Designing an antibody Fv against the cell division protein ZapC

Target, ZapC from Idiomarina loihiensis: MESESHWLWLFNTESGKLSVKLSDTDVFDTPYKPSQLVNIHFNEQMMDIEDATTFQIVSETLEAYPADKMPCAPQNAALNATAWCRFGRPQMPQSWHFQKSDISEWPLERRLCELNSGFDQGLFLILDTDDEFATCLLLSEGMQLSAIKSLRQYHVIKVTLNRLLPATVDLALSAQSNWGQQLA

Starting Fv: VH: QVQLVQSGAEVKKPGASVKLSCKASGYTFTEYYINWVRQAPGKGLEWIARIYPGSGSTYYNEKFQGRATLTADKSTSTAYMQLSSLRSEDTAVYFCARGRPAYWLKGYFDYWGQGTTVTVSS VL: DIVMTQSPSSLSASVGDRVTITCKASQGISSYVAWYQQKPGKAPKALIYSASTLQSGVPDRFTGSGSGTDFTLTISSLQPEDFADYFCQQHNSYPLTFGGGTKVEIK

In silico complex, binder last:
């Protein structure tokens, strides 16, 4: 991977677009609108070491999965996760879109989850959890939430922990390791 | 810049309790985790628990569940750990350590207090 | 609980030597490993997190590497101030656990 120390945050105040300049010829556009963002008072800004660390960890976490089991490129998910961690506006919970599960706590090592709207079930990257909530970034290409509402890839939603499901990719890997069906 | 200043040494008898303090400065206290780690004489490091002062959320190592209690006072930027039912095996240096707020780094400790020696003897 | 097995438990080295310390996790932990330095009577000092990211203010003669279960801390040219105890720590899952430590002594 090329050095993140040369990457720049770009914000175009006319278009409202937050992007990453990866090189002189490569710019990565995030899907976030200005209303979803904070601290965007710049034209160009260097990525700091915290941003680079987030990008590295998320990339490595996702690259550990077989490529045919992931609905996204790990680099793209990592860039959007880094952008949201740095500039994302704190979310109000929107758990009512999703069916409840039996989960009462979520182990730290489980970085992926799935959510089920009753219309669709999507794969998410967990950006944060506490005792009550999880902040989740959609990795699936899109997810229908209701008859009239959809969540687009890389968009972020906050839910109570009792909406989280174990990711199918994690259950498949666990089944290969002689572990039972109930893993923590 | 970042500083964690801990309370002074304690000598206790078995069965007693101790309450240790950790005063933070040089950063926004409510935005970072405070962890407690101990080191018995000549031994390695053992994680006890952590608290997020912003919400009061705690998580305990099962080994200490029921004996350790973490609290935080936002107005004084001070974290506390109370350890009850002390035994001679609890003789150790007790450290507080700052945890990063980033999800991927919650278990990493970037700054440590100077430690408080607790001695439990009959 | 994830067991972190650190080796060697001690080593003797001279100033200028290259020193390698290893740490093995009892299960896969991706790159969720930190390294700390501790001098006698002092608190641990953070060196590395996420297996290879250098903590601010730490000299670049310290390098970390590894992923999965096998991790290495390397000091490329040992300095007098580097004689200390070194600990690995996993930050993948609770409970957080530490390696048993490596004492680096002057030869």
């Amino acid at each position: 991977m090329e050095s993140e120390s040369h990457w720049l945050w770009l914000f175009n105040t006319e278009s409202g677009k937050l992007s990453v300049k990866l090189s002189d010829t490569d710019v990565f556009d995030t899907p976030y609108k200005p209303s979803q963002l904070v601290n965007i008072h710049f034209n160009e800004q260097m990525m700091d070491i915290e941003d680079a660390t987030t990008f590295q960890i998320v990339s490595e976490t996702l690259e550990a999965y077989p490529a045919d089991k992931m609905p996204c490129a790990p680099q793209n998910a990592a860039l959007n996760a880094t952008a949201w961690c740095r500039f994302g506006r704190p979310q109000m919970p929107q758990s009512w879109h999703f069916q409840k599960s039996d989960i009462s706590e979520w182990p730290l090592e489980r970085r992926l989850c799935e959510l089920n709207s009753g219309f669709d079930q999507g794969l998410f990257l967990i950006l944060d959890t506490d005792d009550e909530f999880a902040t989740c970034l959609l990795l699936s290409e899109g997810m229908q939430l209701s008859a009239i509402k959809s969540l687009r890839q890389y968009h972020v939603i906050k839910v109570t922990l009792n909406r989280l499901l174990p990711a199918t990719v994690d259950l498949a890997l666990s089944a290969q390791s002689n572990w039972g069906q109930q893993l923590a | 810049q970042v500083q964690l200043v801990q309370s002074g040494a304690e000598v206790k008898k078995p069965g007693a309790s101790v309450k240790l303090s950790c005063k933070a400065s040089g950063y926004t206290f409510t935005e970072y985790y405070i962890n407690w780690v101990r080191q018995a004489p000549g031994k390695g490091l053992e994680w006890i628990a952590r608290i997020y002062p912003g919400s009061g959320s705690t998580y305990y190592n099962e080994k200490f569940q029921g004996r350790a209690t973490l609290t935080a006072d936002k107005s004084t930027s001070t974290a506390y750990m109370q350890l009850s039912s002390l035994r001679s095996e609890d003789t150790a240096v007790y450290f507080c350590a700052r945890g990063r707020p980033a999800y991927w780094l919650k278990g990493y400790f970037d700054y440590w207090g100077q430690g408080t020696t607790v001695t439990v003897s009959s | 609980d994830i067991v972190m097995t650190q080796s060697p438990s001690s080593l003797s080295a001279s100033v200028g030597d290259r020193v390698t310390i290893t740490c093995k996790a009892s299960q896969g932990i991706s790159s969720y490993v930190a390294w700390y330095q501790q001098k006698p009577g002092k608190a641990p000092k953070a060196l590395i997190y996420s297996a290879s990211t250098l903590q601010s203010g730490v000299p670049d003669r310290f390098t970390g590497s590894g992923s999965g279960t096998d991790f290495t801390l390397t000091i490329s040219s040992l300095q007098p101030e580097d004689f200390a105890d070194y600990f690995c720590q996993q930050h993948n899952s609770y409970p957080l656990t530490f390696g048993g430590g490596t004492k680096v002594e002057i030869k």

VH Tyr103 and Trp104, in CDR-H3, lay against the ZapC strand spanning Leu125 to Thr129. Nearby, VH Arg100 and Lys106 formed salt bridges with ZapC Glu50 and Asp128. VL covered the target's helical face from Ile49 to Thr61 and its loop from Leu108 to Arg111. Numbering is sequential along each chain. All structures and outcomes here are computed predictions, untested by experiment.

1. Compared with the starting Fv, changing VH tryptophan 104 to valine, VH lysine 106 to asparagine and VL threonine 53 to tyrosine gave far worse predicted binding. No reliable pose emerged. The tryptophan had covered ZapC Ile57, Val58, Leu125 and Leu127, a patch probably too broad for valine, though the other changes may have contributed.

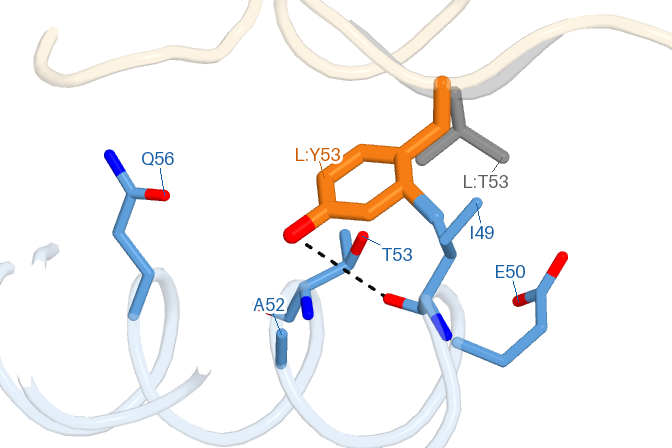
VL threonine 53 to tyrosine near ZapC Ile49 and Gln56, with the old binder overlaid on the new pose (old side chain gray, new orange, target blue). In every panel, a dashed line is a polar contact in that particular model; the text follows the consensus of the predictions, so the two can differ.

2. After changing VL serine 31 to histidine, tyrosine 32 to tryptophan and tyrosine 49 to asparagine, modelled affinity decreased sharply. The Fv could not be placed confidently. VL Ser31 had hydrogen-bonded to ZapC Glu60, and VL Tyr32 to ZapC Thr61 and Arg111, an arrangement that bulkier replacements may not fit.

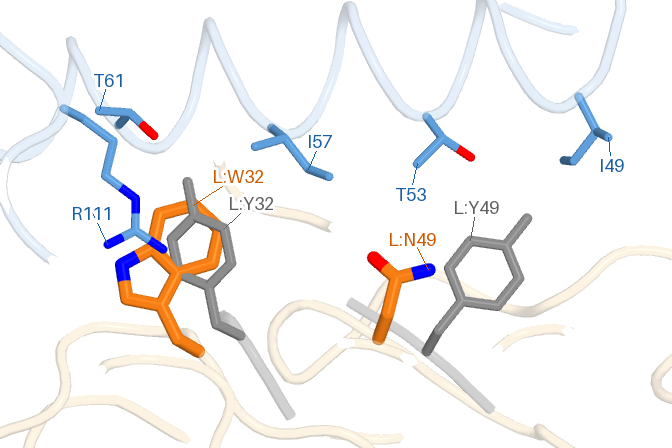
VL tyrosine 32 to tryptophan and tyrosine 49 to asparagine, with ZapC Thr53, Ile57 and Arg111.

3. This mutant took VH glutamate 31 to arginine, glycine 99 to aspartate and arginine 100 to threonine, and predicted affinity fell steeply. The salt bridge to ZapC Glu50 disappeared and the pose changed, with VH Arg31 reaching ZapC Thr54 and Ile57, and VH Thr100 meeting ZapC Ile49 and Thr53. These new contacts apparently belonged to a poorer overall fit.

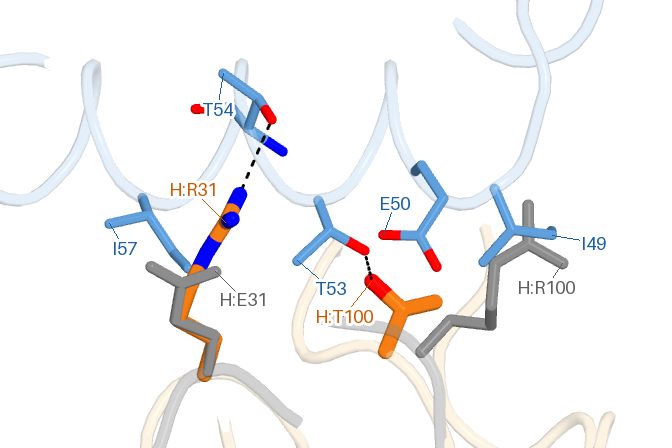
VH glutamate 31 to arginine and arginine 100 to threonine near ZapC Thr53 and Thr54, with the old binder overlaid on the new pose.

4. Changing VH glutamine 65 to lysine, glycine 99 to aspartate and arginine 100 to leucine helped predicted binding, and this became the current lead. None of the new residues held a steady target contact, and the bridge to ZapC Glu50 was lost, so contacts did not explain the gain. An effect on CDR-H3 shape was one possibility.

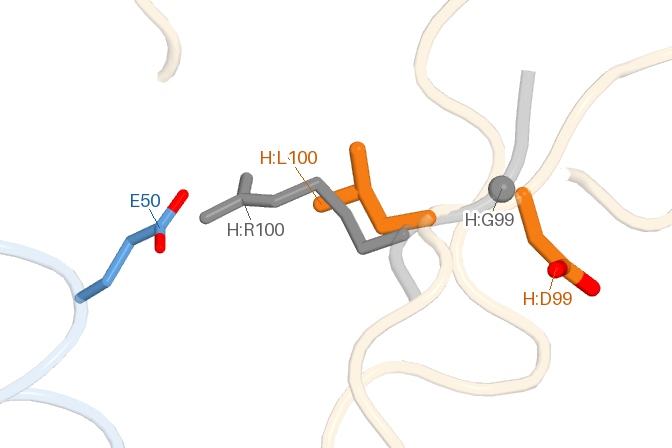
VH arginine 100 to leucine and glycine 99 to aspartate, with ZapC Glu50.

5. The mutant with VH leucine 100 to threonine and proline 101 to arginine showed a probable loss of predicted affinity. Neither position engaged ZapC steadily before or after. Removing the proline may have loosened the loop.

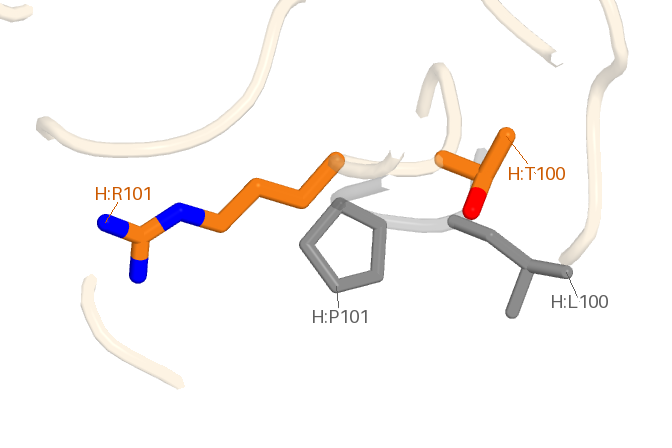
VH leucine 100 to threonine and proline 101 to arginine, with no ZapC residue near enough to draw.

6. Against the current lead, VH leucine 100 to threonine with glycine 107 to alanine was predicted to bind worse. The alanine only grazed ZapC Leu108. VH Arg50 and Trp104 gained contacts, but hydrogen bonds to ZapC Thr61, Arg111 and the Thr129 backbone were lost, perhaps an unfavorable exchange.

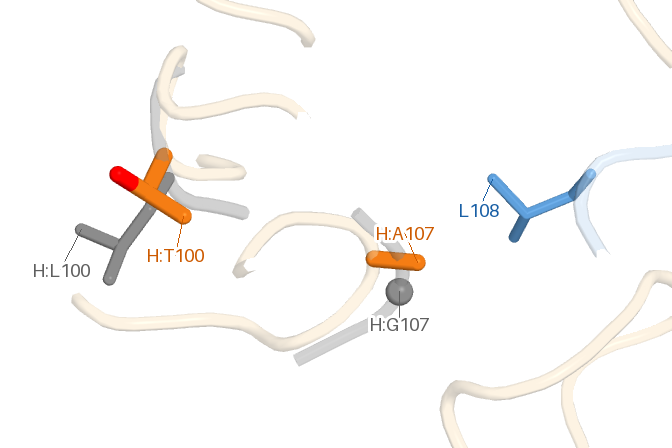
VH glycine 107 to alanine and leucine 100 to threonine, with ZapC Leu108.

7. Following VH leucine 100 to arginine and proline 101 to glycine, computed affinity decreased greatly. The salt bridge to ZapC Glu50 returned and VH Arg50 formed another with ZapC Asp131, so the contacts offered no explanation. Glycine's flexibility, or the cost of stripping water from the charges, may have outweighed them.

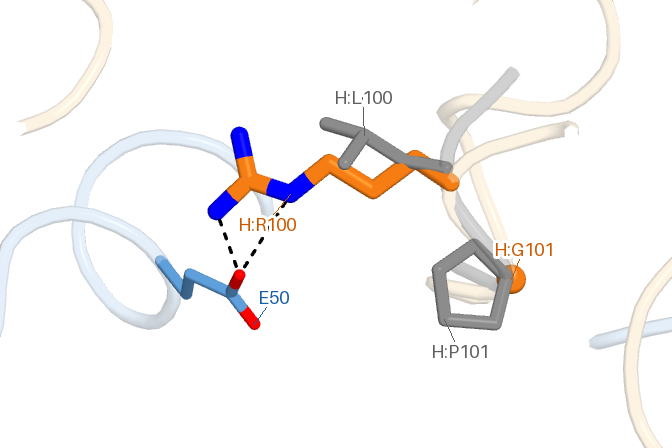
VH leucine 100 to arginine and proline 101 to glycine, with ZapC Glu50.

8. The sole change was VH lysine 106 to arginine, and predicted affinity rose. In the lead, lysine had rested on ZapC Leu108 and hydrogen-bonded to ZapC Thr129. Arginine kept the bond to that threonine's backbone and formed a salt bridge with ZapC Asp128, plausibly because its broad guanidinium group could serve both at once. This became the current lead.

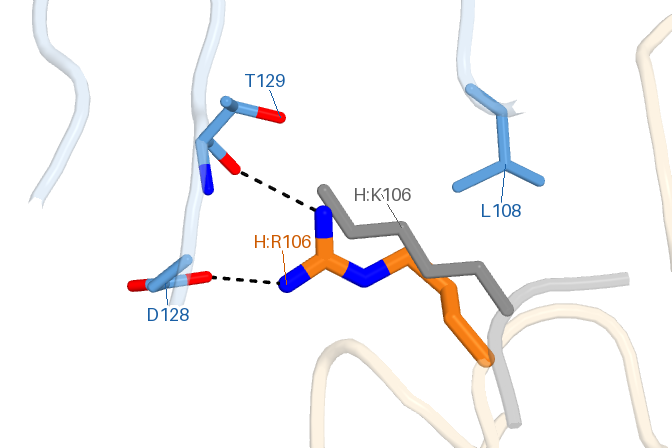
VH lysine 106 to arginine, with ZapC Leu108, Asp128 and Thr129.

9. Reverting VH leucine 100 to arginine and arginine 106 to lysine strongly hindered modelled binding. Both residues formed salt bridges, with ZapC Glu50 and Asp128 respectively, leaving the loss unexplained by contacts. Restored VH Arg100 had now featured in two large losses, which cast suspicion on it.

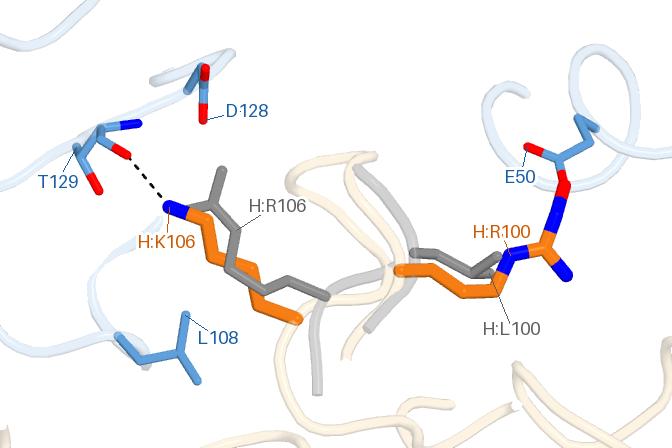
VH leucine 100 to arginine and arginine 106 to lysine, with ZapC Glu50 and Asp128.

10. VH serine 57 to lysine, combined with VL asparagine 92 to arginine, serine 93 to asparagine and tyrosine 94 to phenylalanine, brought a large predicted loss. No dependable pose was found. VH Ser57 had bonded to ZapC Asp131, and the VL Asn92 backbone to ZapC Arg111, whose positive charge may have repelled the incoming arginine.

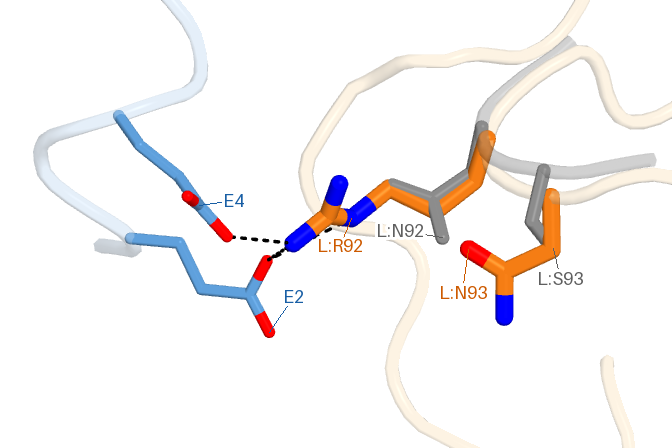
VL asparagine 92 to arginine and serine 93 to asparagine near ZapC Glu2 and Glu4, with the old binder overlaid on the new pose.

11. Relative to the current lead, VH leucine 100 to threonine and arginine 106 to lysine, with VL serine 50 to alanine and tyrosine 94 to tryptophan, gave slightly better predicted binding. VH Lys106 gave up the arginine's bonds to ZapC Asp128 and Thr129 and joined VL Trp94 against ZapC Leu108. VL Ala50, like the serine, just brushed the helix. The VH Tyr103 backbone gained a hydrogen bond to ZapC Arg111, while VL lost two. Better burial of the target's leucine may have tipped the balance, though no change was isolated. All four were carried forward.

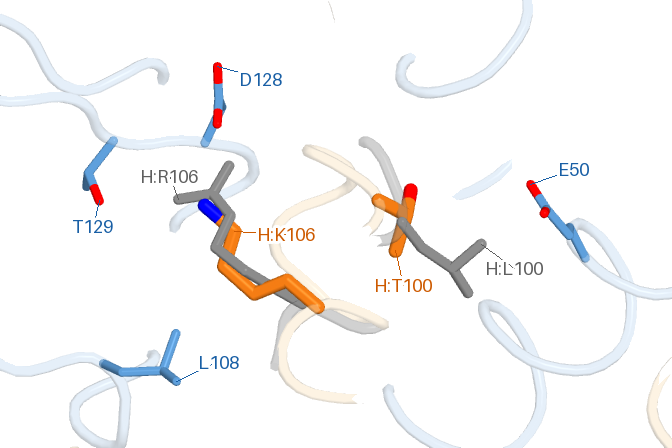
VH arginine 106 to lysine and leucine 100 to threonine, with ZapC Glu50, Leu108 and Asp128.

12. With VH aspartate 99 to glutamate, VL alanine 50 to serine and VL tryptophan 94 to tyrosine, expected affinity decreased sharply. The pose became uncertain. Both restored VL residues had been tolerated earlier, suggesting that the longer glutamate disturbed CDR-H3, although the aspartate had made no lasting target contact.

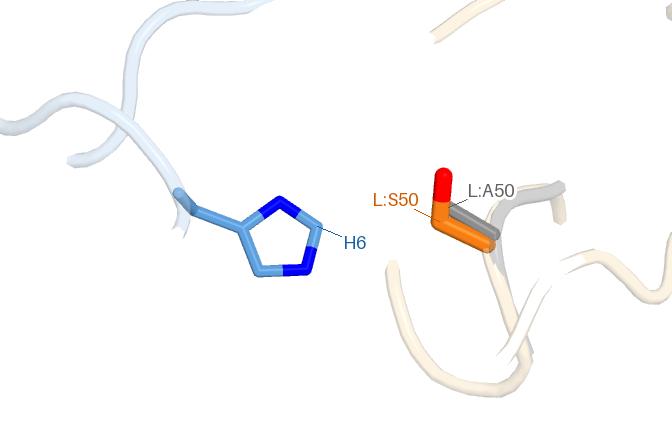
VL alanine 50 to serine near ZapC His6, with the old binder overlaid on the new pose.

13. Here the changes were VH serine 55 to arginine, VL serine 30 to lysine and VL alanine 50 to serine, and predicted affinity fell steeply. The old residues had at most skimmed ZapC. Long, charged replacements may have been hard to accommodate, but without a trustworthy pose the cause remained unclear.

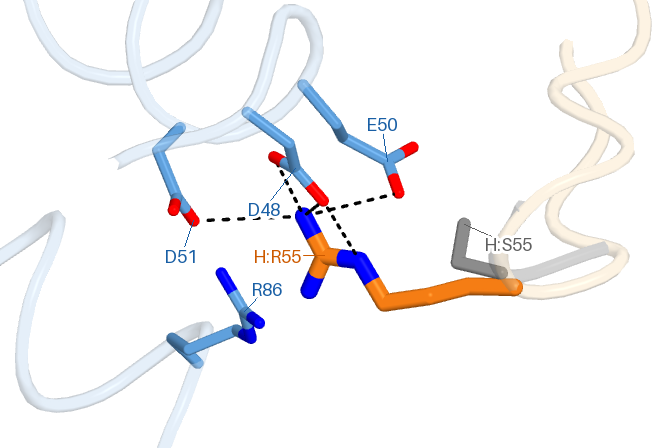
VH serine 55 to arginine near ZapC Asp48, Glu50 and Asp51, with the old binder overlaid on the new pose.

14. Changing VH leucine 105 to tyrosine, VL alanine 50 to serine and VL tryptophan 94 to tyrosine greatly hindered predicted binding. The leucine had lain against ZapC Glu50 and Thr53, and its replacement added hydrogen bonds to that helix. However, VH Tyr103 lost its packing against ZapC Leu108 and its bond to ZapC Arg111, and VH Trp104 lost its bond to the ZapC Ile126 backbone. The larger ring may have unsettled its neighbors.

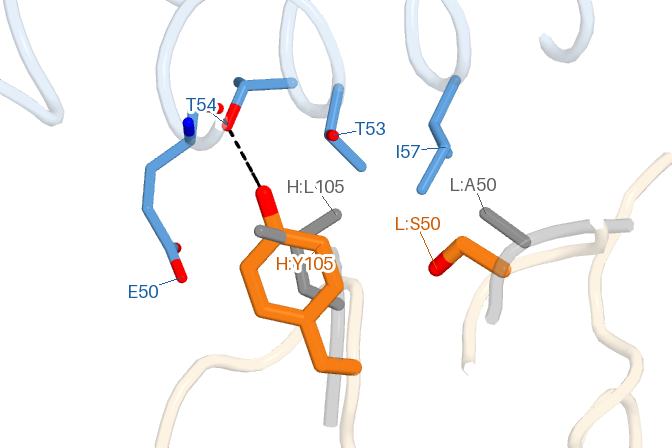
VH leucine 105 to tyrosine and VL alanine 50 to serine, with ZapC Glu50, Thr53, Thr54 and Ile57.

15. The mutant combining VH alanine 102 to glycine, VL alanine 50 to serine and VL tryptophan 94 to tyrosine lost predicted affinity. Contacts at these positions were unchanged, but the VH Tyr103 backbone again lost its bond to ZapC Arg111. Either a more flexible loop or the VL reversions could have been responsible.

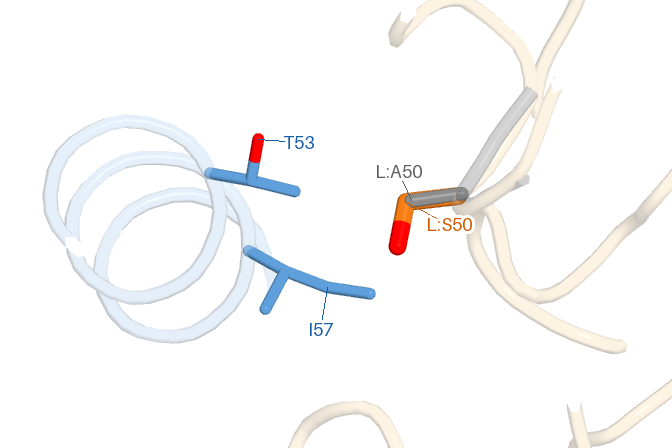
VL alanine 50 to serine, with ZapC Thr53 and Ile57.

Mutant 11 was the best overall, with a confidently modelled interface and far better predicted binding than the start. It differed from the start by VH Lys65, Asp99 and Thr100 and VL Ala50 and Trp94.

Final Fv: VH: QVQLVQSGAEVKKPGASVKLSCKASGYTFTEYYINWVRQAPGKGLEWIARIYPGSGSTYYNEKFKGRATLTADKSTSTAYMQLSSLRSEDTAVYFCARDTPAYWLKGYFDYWGQGTTVTVSS VL: DIVMTQSPSSLSASVGDRVTITCKASQGISSYVAWYQQKPGKAPKALIYAASTLQSGVPDRFTGSGSGTDFTLTISSLQPEDFADYFCQQHNSWPLTFGGGTKVEIK

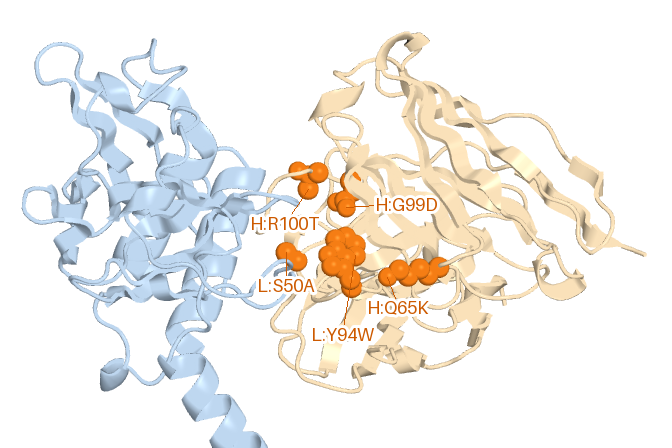
The final complex, with ZapC pale blue, the Fv pale orange and side chains that differ from the start as orange spheres.

The predictions favor an aromatic core, with VH Tyr103 across ZapC's strand and loop and VH Trp104 on the hydrophobic patch between strand and helix. Around it, they favor leucine at VH 105 against the helix, and VL Trp94 with VH Lys106 against ZapC Leu108. Arginine at VH 106, paired with ZapC Asp128, did better than lysine in the only direct comparison. VL Ser31 and Tyr32 supply hydrogen bonds to ZapC Glu60 and Arg111, while VL Tyr49 and Thr53 cover the helix.

Because most changes came in groups, the cautions are tentative. The predictions favor keeping VH Asp99 and Pro101, with an uncharged residue between them. They argue against shrinking VH Trp104, adding glycines within CDR-H3, or placing long positive side chains around the rim. An extra salt bridge or hydrogen bond was, by itself, a poor guide to predicted affinity.